A nanobody against 2'-deoxynucleoside 5'-phosphate N-hydrolase 1

The starting design is a 119-residue nanobody modelled against 2'-deoxynucleoside 5'-phosphate N-hydrolase 1 from Poeciliinae fish. All structures and effects here come from computation, not experiment. Numbering runs sequentially along each chain, without an antibody scheme.

Target: VHFYQEGPAGGDRAIHDRDLAWLQQSDVVVAEVTQPSLGVGYELGRAVDMKEKKVLCLFRPSSGRALSAMIRGATDGRRLLVVDYSEEQLEAVLDWFFSSLQSV

Starting nanobody: QVQLQESGGGLVQAGGSLRLSCAASGIIENVIAKAWYRQTPGKQRERIAIIRPGRPPEYVDSVKGRFTISRDDAKNTMYLQMNSLIPEDTAVYYCNLLKIRDQRVEEFWGRGTQVTVSS

The predicted pose of the binder on its target:
Amino acid sequence: VHFYQEGPAGGDRAIHDRDLAWLQQSDVVVAEVTQPSLGVGYELGRAVDMKEKKVLCLFRPSSGRALSAMIRGATDGRRLLVVDYSEEQLEAVLDWFFSSLQSV
Amino acid sequence: QVQLQESGGGLVQAGGSLRLSCAASGIIENVIAKAWYRQTPGKQRERIAIIRPGRPPEYVDSVKGRFTISRDDAKNTMYLQMNSLIPEDTAVYYCNLLKIRDQRVEEFWGRGTQVTVSS
Repeated sequence: VHFYQEGPAGGDRAIHDRDLAWLQQSDVVVAEVTQPSLGVGYELGRAVDMKEKKVLCLFRPSSGRALSAMIRGATDGRRLLVVDYSEEQLEAVLDWFFSSLQSV
Repeated sequence: QVQLQESGGGLVQAGGSLRLSCAASGIIENVIAKAWYRQTPGKQRERIAIIRPGRPPEYVDSVKGRFTISRDDAKNTMYLQMNSLIPEDTAVYYCNLLKIRDQRVEEFWGRGTQVTVSS
């Protein structure tokens, strides 16, 4: 038997489209990537393909976790940067990153 | 590699002044912080002044108003002007530099220069 049923309209699609529009409007993305997140990984993948977007990924190796090769290997030193940091170093890394945006 | 060399230390009477220099050589790219530390025997090394990109210099309270950190980027040299010196400022002074290389923060230190303030 063929059964056709429509699910709730605008639910997950509306959430996705809103969050993607927010990402597209941002000039800069800073993501803390120590804890794995499928949503963050998806947004980073989309952000890398967006023109003129600068992305900083921050990973804390003291967590004992390993950063996914899909993120660590995606860095090109230009639009997507990955930096391993400690809590002591975090403020200096952020200051450096935002200062570098102004020199472009 | 980055190499740091301090100079300008010495013996000075209380109330006097000294100017320390820290010359940096090697690959000086992606620098995220430059700082001065000092250490007295039996104590941990203390950061007393720091420069970060896009921010004003910061100082610990014990030196604020008396010490001034500055830099000359054309010479890759950082300075510490120390005024109104007191015997408690007696220490070995170290230059420190942080940079990003290969997704990591790297830290570099000079050999240190002795400052002795006599009463």

CDR1 and CDR2 sit against a target helix bearing Glu91, Ala92, Asp95 and Trp96, while CDR3 meets the strand from Leu81 to Asp84 and nearby Arg72. Mutations are always in the nanobody, and the residues they contact are the target's. Each design is compared with the reference, the best design so far, initially this one.

1. Arg104 to Tyr and Val105 to Ala alter CDR3 residues resting on Asp84 and Gln89, respectively. The pair is predicted to impair binding severely, and no reliable pose emerges. Losing a positive charge beside Asp84 or shrinking the contact with Gln89 could be responsible.

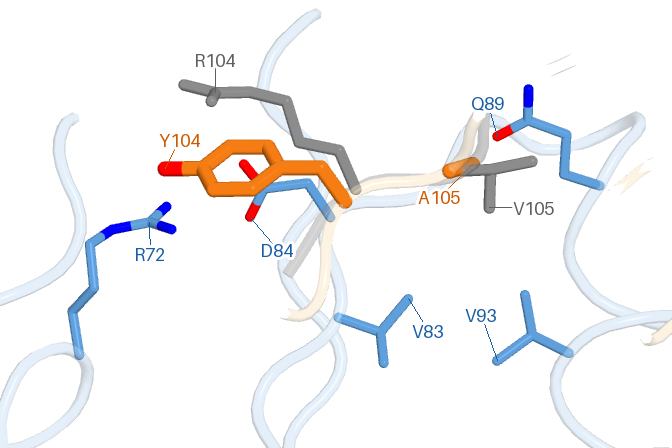
Arg104 to Tyr and Val105 to Ala, overlaid on the earlier pose near Asp84 and Gln89, with old side chains gray, new ones orange and target residues blue. These views use one predicted model apiece and draw its polar contacts as dashes; only those that persist from model to model count as bonds in the text.

2. In CDR2, Pro53 to Tyr changes a contact with Trp96, and Arg55 to Tyr replaces a salt-bridge partner of Asp95. Predicted binding is about the same, so the reference stays. Tyr53 touches Trp96 and Ser99, with a backbone hydrogen bond to the latter, while Tyr55 lies against Asp95. The added contacts may offset the lost salt bridge.

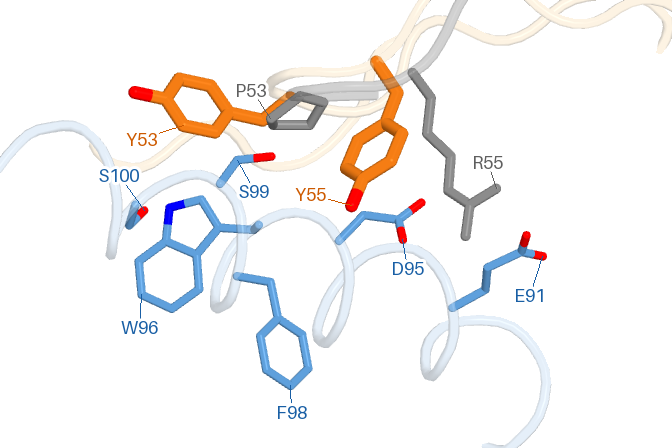
Pro53 to Tyr and Arg55 to Tyr, near Asp95, Trp96 and Ser99.

3. Ile32 to Pro affects a CDR1 residue nestled against Ala92, Val93 and Trp96. It comes with Gln103 to Ile, where the glutamine hydrogen-bonds to Arg72, touches Val82 and pairs backbones with Asp84. This design is predicted to impair binding greatly and cannot be placed with confidence. Proline may distort CDR1, and isoleucine offers Arg72 no polar side chain.

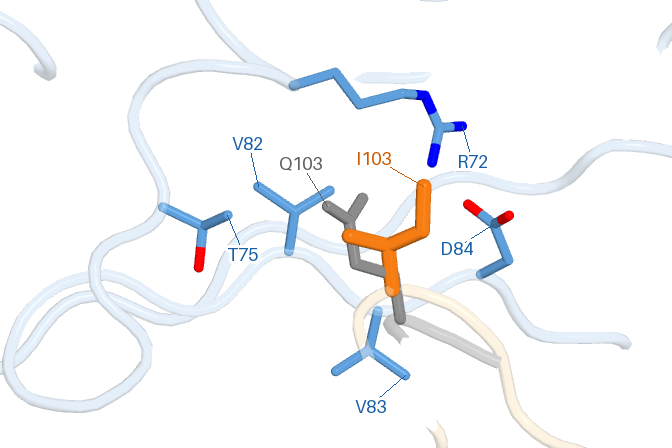
Gln103 to Ile, with Arg72, Val82 and Asp84.

4. Glu29 to Leu changes a residue without a steady contact, while Glu58 to Arg reverses a negative charge close to Glu91. Predicted binding hardly moves, and neither is kept. Arg58 forms a salt bridge with Glu91 and Leu29 makes no lasting contact, so an added ion pair need not pay off.

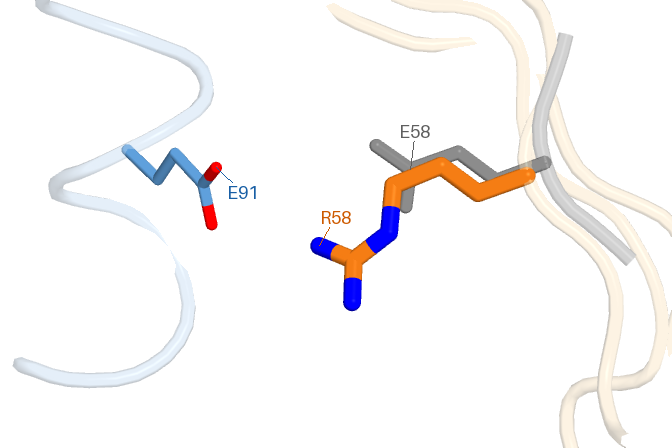
Glu58 to Arg, beside Glu91.

5. Glu58 to Lys reverses the same charge, alongside Asp102 to Asn at a CDR3 position with no stable contact. Together they are predicted to improve binding, and this becomes the reference. Neither new residue holds a steady contact here. Less repulsion from the acidic site is plausible, though Arg58 also removed that repulsion without a net gain, so Asn102 may contribute.

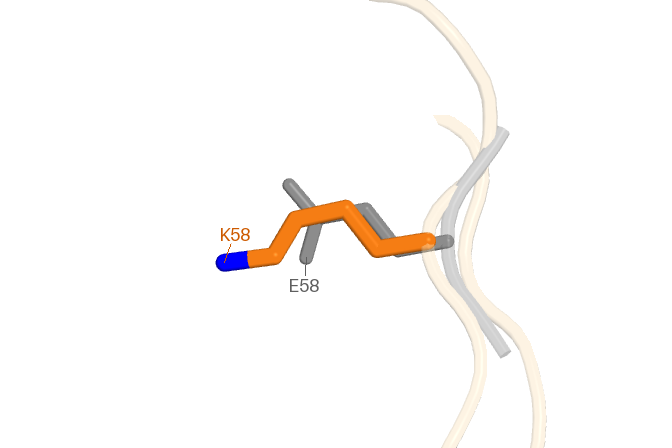
Glu58 to Lys, with no target residue close enough to draw.

6. Asn30 to Leu and Ile100 to Val both change neighbors of Trp96, with Ile100 also touching Val83. The design is predicted to impair binding sharply, leaving no dependable pose. Asparagine may help shape CDR1, or valine may fill the hydrophobic surface less well.

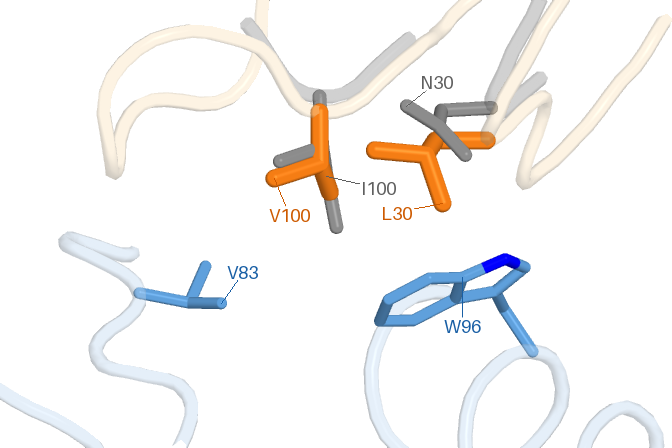
Asn30 to Leu and Ile100 to Val, near Val83 and Trp96.

7. Ile100 to Val now accompanies Arg52 to Asn. In the reference, this CDR2 arginine touches Ala92 and forms salt bridges with Glu91 and Asp95. Predicted binding is essentially unchanged, and the reference stands. Asn52 stays against Ala92 and hydrogen-bonds to Asp95, perhaps compensating for the salt bridges. Val100 retains Val83 and Trp96, which points to Leu30 as the likelier problem in design 6.

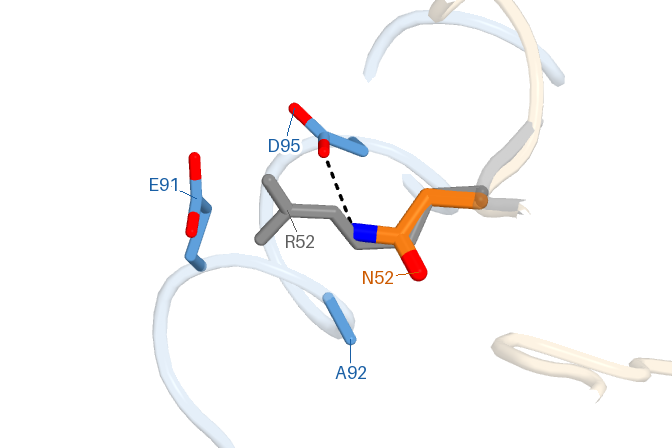
Arg52 to Asn, with Glu91, Ala92 and Asp95.

8. Arg52 to Thr replaces the same partner of Glu91 and Asp95, and Gln103 to Phe replaces the side chain bonded to Arg72. The combination is predicted to impair binding strongly, with no convincing placement. Threonine may be too short to reach Asp95, and phenylalanine cannot reproduce glutamine's hydrogen bonding.

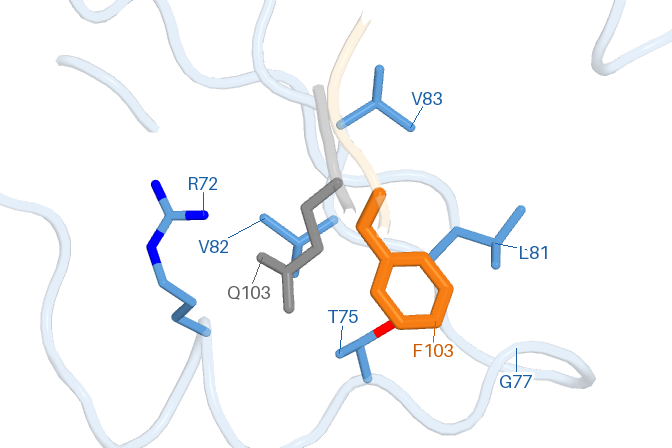
Gln103 to Phe, near Arg72, Thr75 and Val82.

9. Ala33 to Glu and Gly54 to Thr enlarge residues that only graze Ala92 and Ser99, respectively. The pair is predicted to improve binding and is carried forward. Thr54 settles against Ser99, while Glu33 remains marginal. Arg52 also moves against Asp95 and Pro53 leaves Trp96, so CDR2 may have found a better seat on the helix.

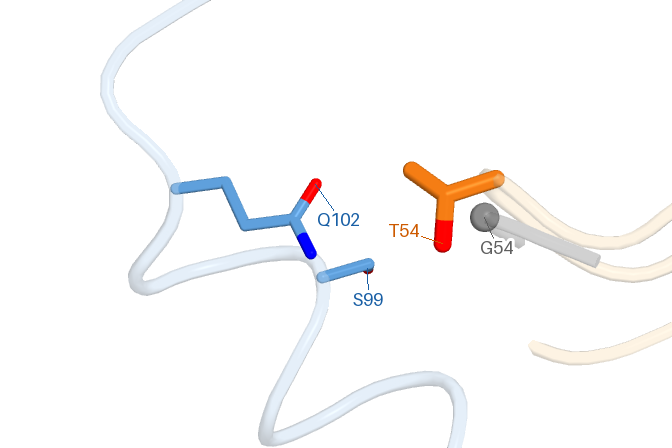
Gly54 to Thr, near Ser99 and Gln102.

10. Thr54 to Gly removes the side chain on Ser99, and Arg101 to Tyr changes a residue with no consistent contact. The result is level with the reference in predicted binding and is not adopted. Gly54 again only brushes Ser99, and Tyr101 finds no steady partner. Thr54 alone therefore may not explain the previous gain.

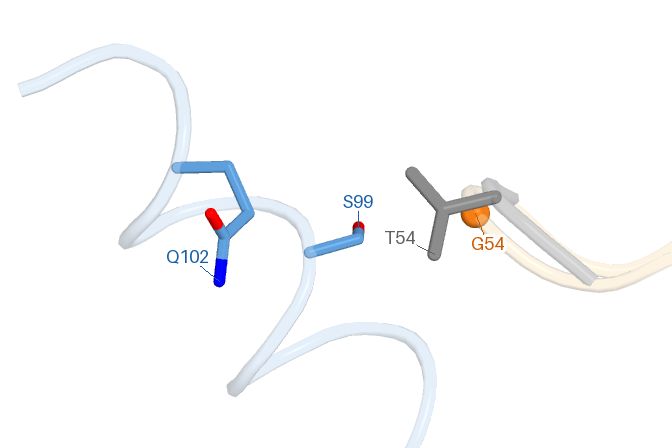
Thr54 to Gly, near Ser99 and Gln102.

11. Ile100 to Trp enlarges the residue on Val83 and Trp96, while Gln103 to Asp puts a charge on the hydrogen-bond partner of Arg72. This design is predicted to improve binding and becomes the reference. Trp100 keeps the old contacts, reaches Leu81 and hydrogen-bonds to the Val82 backbone. Asp103 forms a salt bridge with Arg72, retaining Val82 and the backbone pairing with Asp84. Both fuller hydrophobic coverage and charge pairing could help.

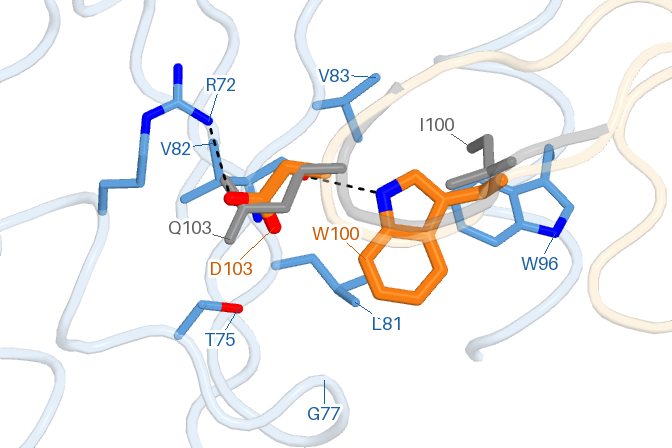
Ile100 to Trp and Gln103 to Asp, with Arg72, Leu81, Val82, Val83 and Trp96.

12. Pro53 to Val changes a residue now just skimming Ser99, and Asp103 to Ser removes the charge facing Arg72. The mutations are predicted to impair binding substantially. Val53 gains contact with Ser99, and Ser103 keeps Val82 and the Asp84 backbone bond. The missing salt bridge is the likeliest cause, although losing proline could also loosen CDR2.

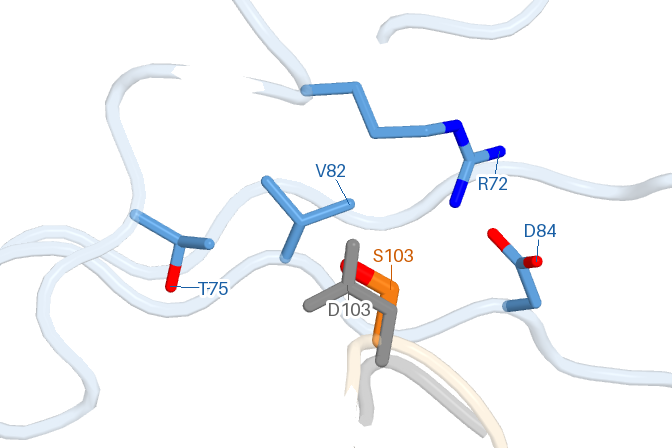
Asp103 to Ser, with Arg72, Val82 and Asp84.

13. Arg55 to Gln and Asp103 to Leu neutralize the partners of Asp95 and Arg72, respectively. The design is predicted to impair binding heavily, and its pose is uncertain. Since design 2 tolerated losing Arg55, suspicion falls more on leucine beside the charged Arg72.

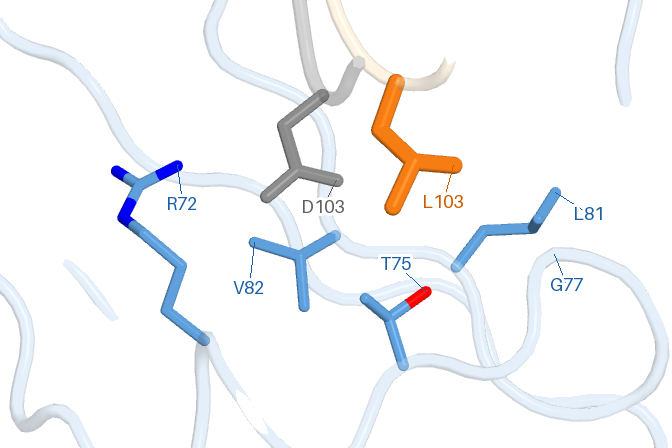
Asp103 to Leu, near Arg72, Leu81 and Val82.

14. Thr54 to Val, at the Ser99 contact, and Asp103 to Asn, opposite Arg72, both roughly preserve shape. They are predicted to impair binding by a wide margin. Val54 stays on Ser99 and Glu33 now meets Ala92, but Asn103 keeps only the Asp84 backbone bond. Trp100 also loses Leu81 and its hydrogen bond to Val82, suggesting that the salt bridge helps seat neighboring CDR3 residues.

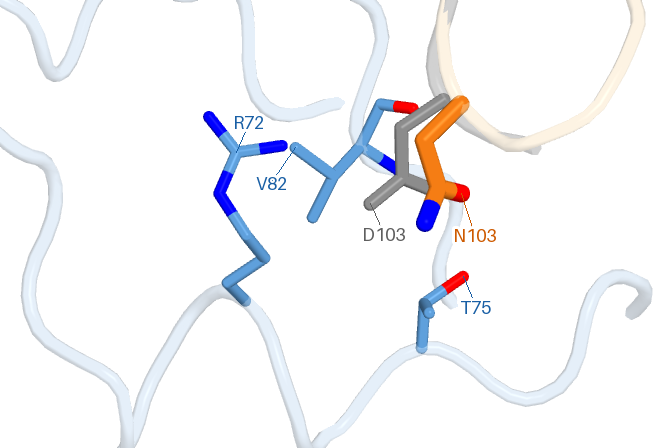
Asp103 to Asn, with Arg72, Thr75 and Val82.

15. Trp100 to Asp replaces the ring spanning Leu81, Val83 and Trp96, while Asp103 to Asn again changes the partner of Arg72. This is predicted to impair binding drastically, and no trustworthy complex results. A carboxylate probably suits that hydrophobic patch poorly, though Asn103 may suffice to explain the loss.

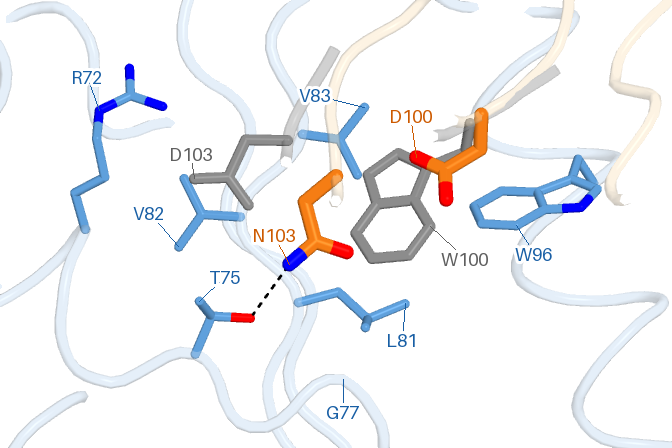
Trp100 to Asp and Asp103 to Asn, near Arg72, Leu81, Val83 and Trp96.

16. Val31 to Met lengthens a CDR1 residue at the fringe of Trp96, and Arg52 to Lys changes the side chain bridging Glu91 and Asp95 and touching Ala92. The pair is predicted to impair binding severely, with no well-defined pose. Lysine keeps the charge but may miss arginine's hydrogen-bond geometry. Since Asn52 was tolerated, crowding by Met31 is also plausible.

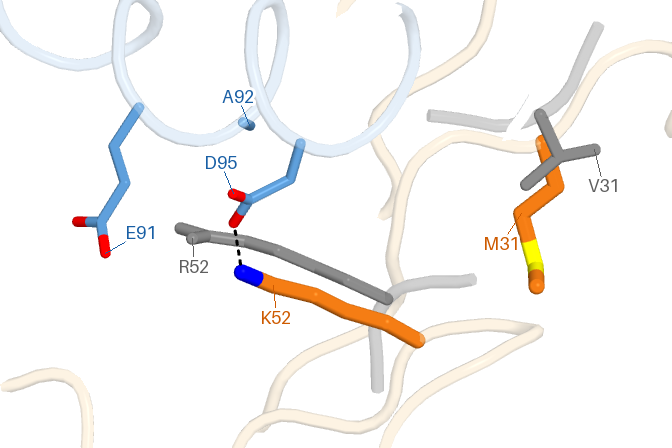
Val31 to Met and Arg52 to Lys, with Glu91, Ala92 and Asp95.

The best overall is design 11, which carries Glu33, Thr54, Lys58, Trp100, Asn102 and Asp103. It is predicted to bind far better than the start, with a confidently modelled interface in which Lys58 now forms a salt bridge with Glu91.

Final nanobody: QVQLQESGGGLVQAGGSLRLSCAASGIIENVIEKAWYRQTPGKQRERIAIIRPTRPPKYVDSVKGRFTISRDDAKNTMYLQMNSLIPEDTAVYYCNLLKWRNDRVEEFWGRGTQVTVSS

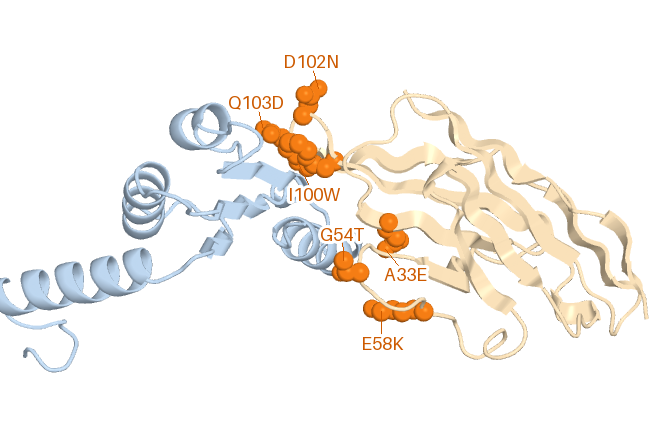
The final complex, with the target pale blue, the nanobody pale orange and side chains that differ from the start as orange spheres.

For this target, the predictions favor a large aromatic residue at nanobody position 100, covering the target's Leu81, Val83 and Trp96, and aspartate at 103, facing Arg72 while its backbone pairs with Asp84. Along the helix, they favor hydrophobic Ile32 against Ala92, Val93 and Trp96, with Asn30 beside Trp96. Arg52, Arg55 and Lys58 complement the target's Glu91 and Asp95, although Asn52 and Tyr55 are tolerated in the combinations tried, and position 54 seems permissive.

The predictions argue against neutralizing Asp103, putting a nonpolar side chain there, or placing an acid at 100 or 58. They also advise caution with positions 30 to 32 and with the nanobody's Arg104 and Val105. Because every design combines mutations, these individual preferences remain inferences.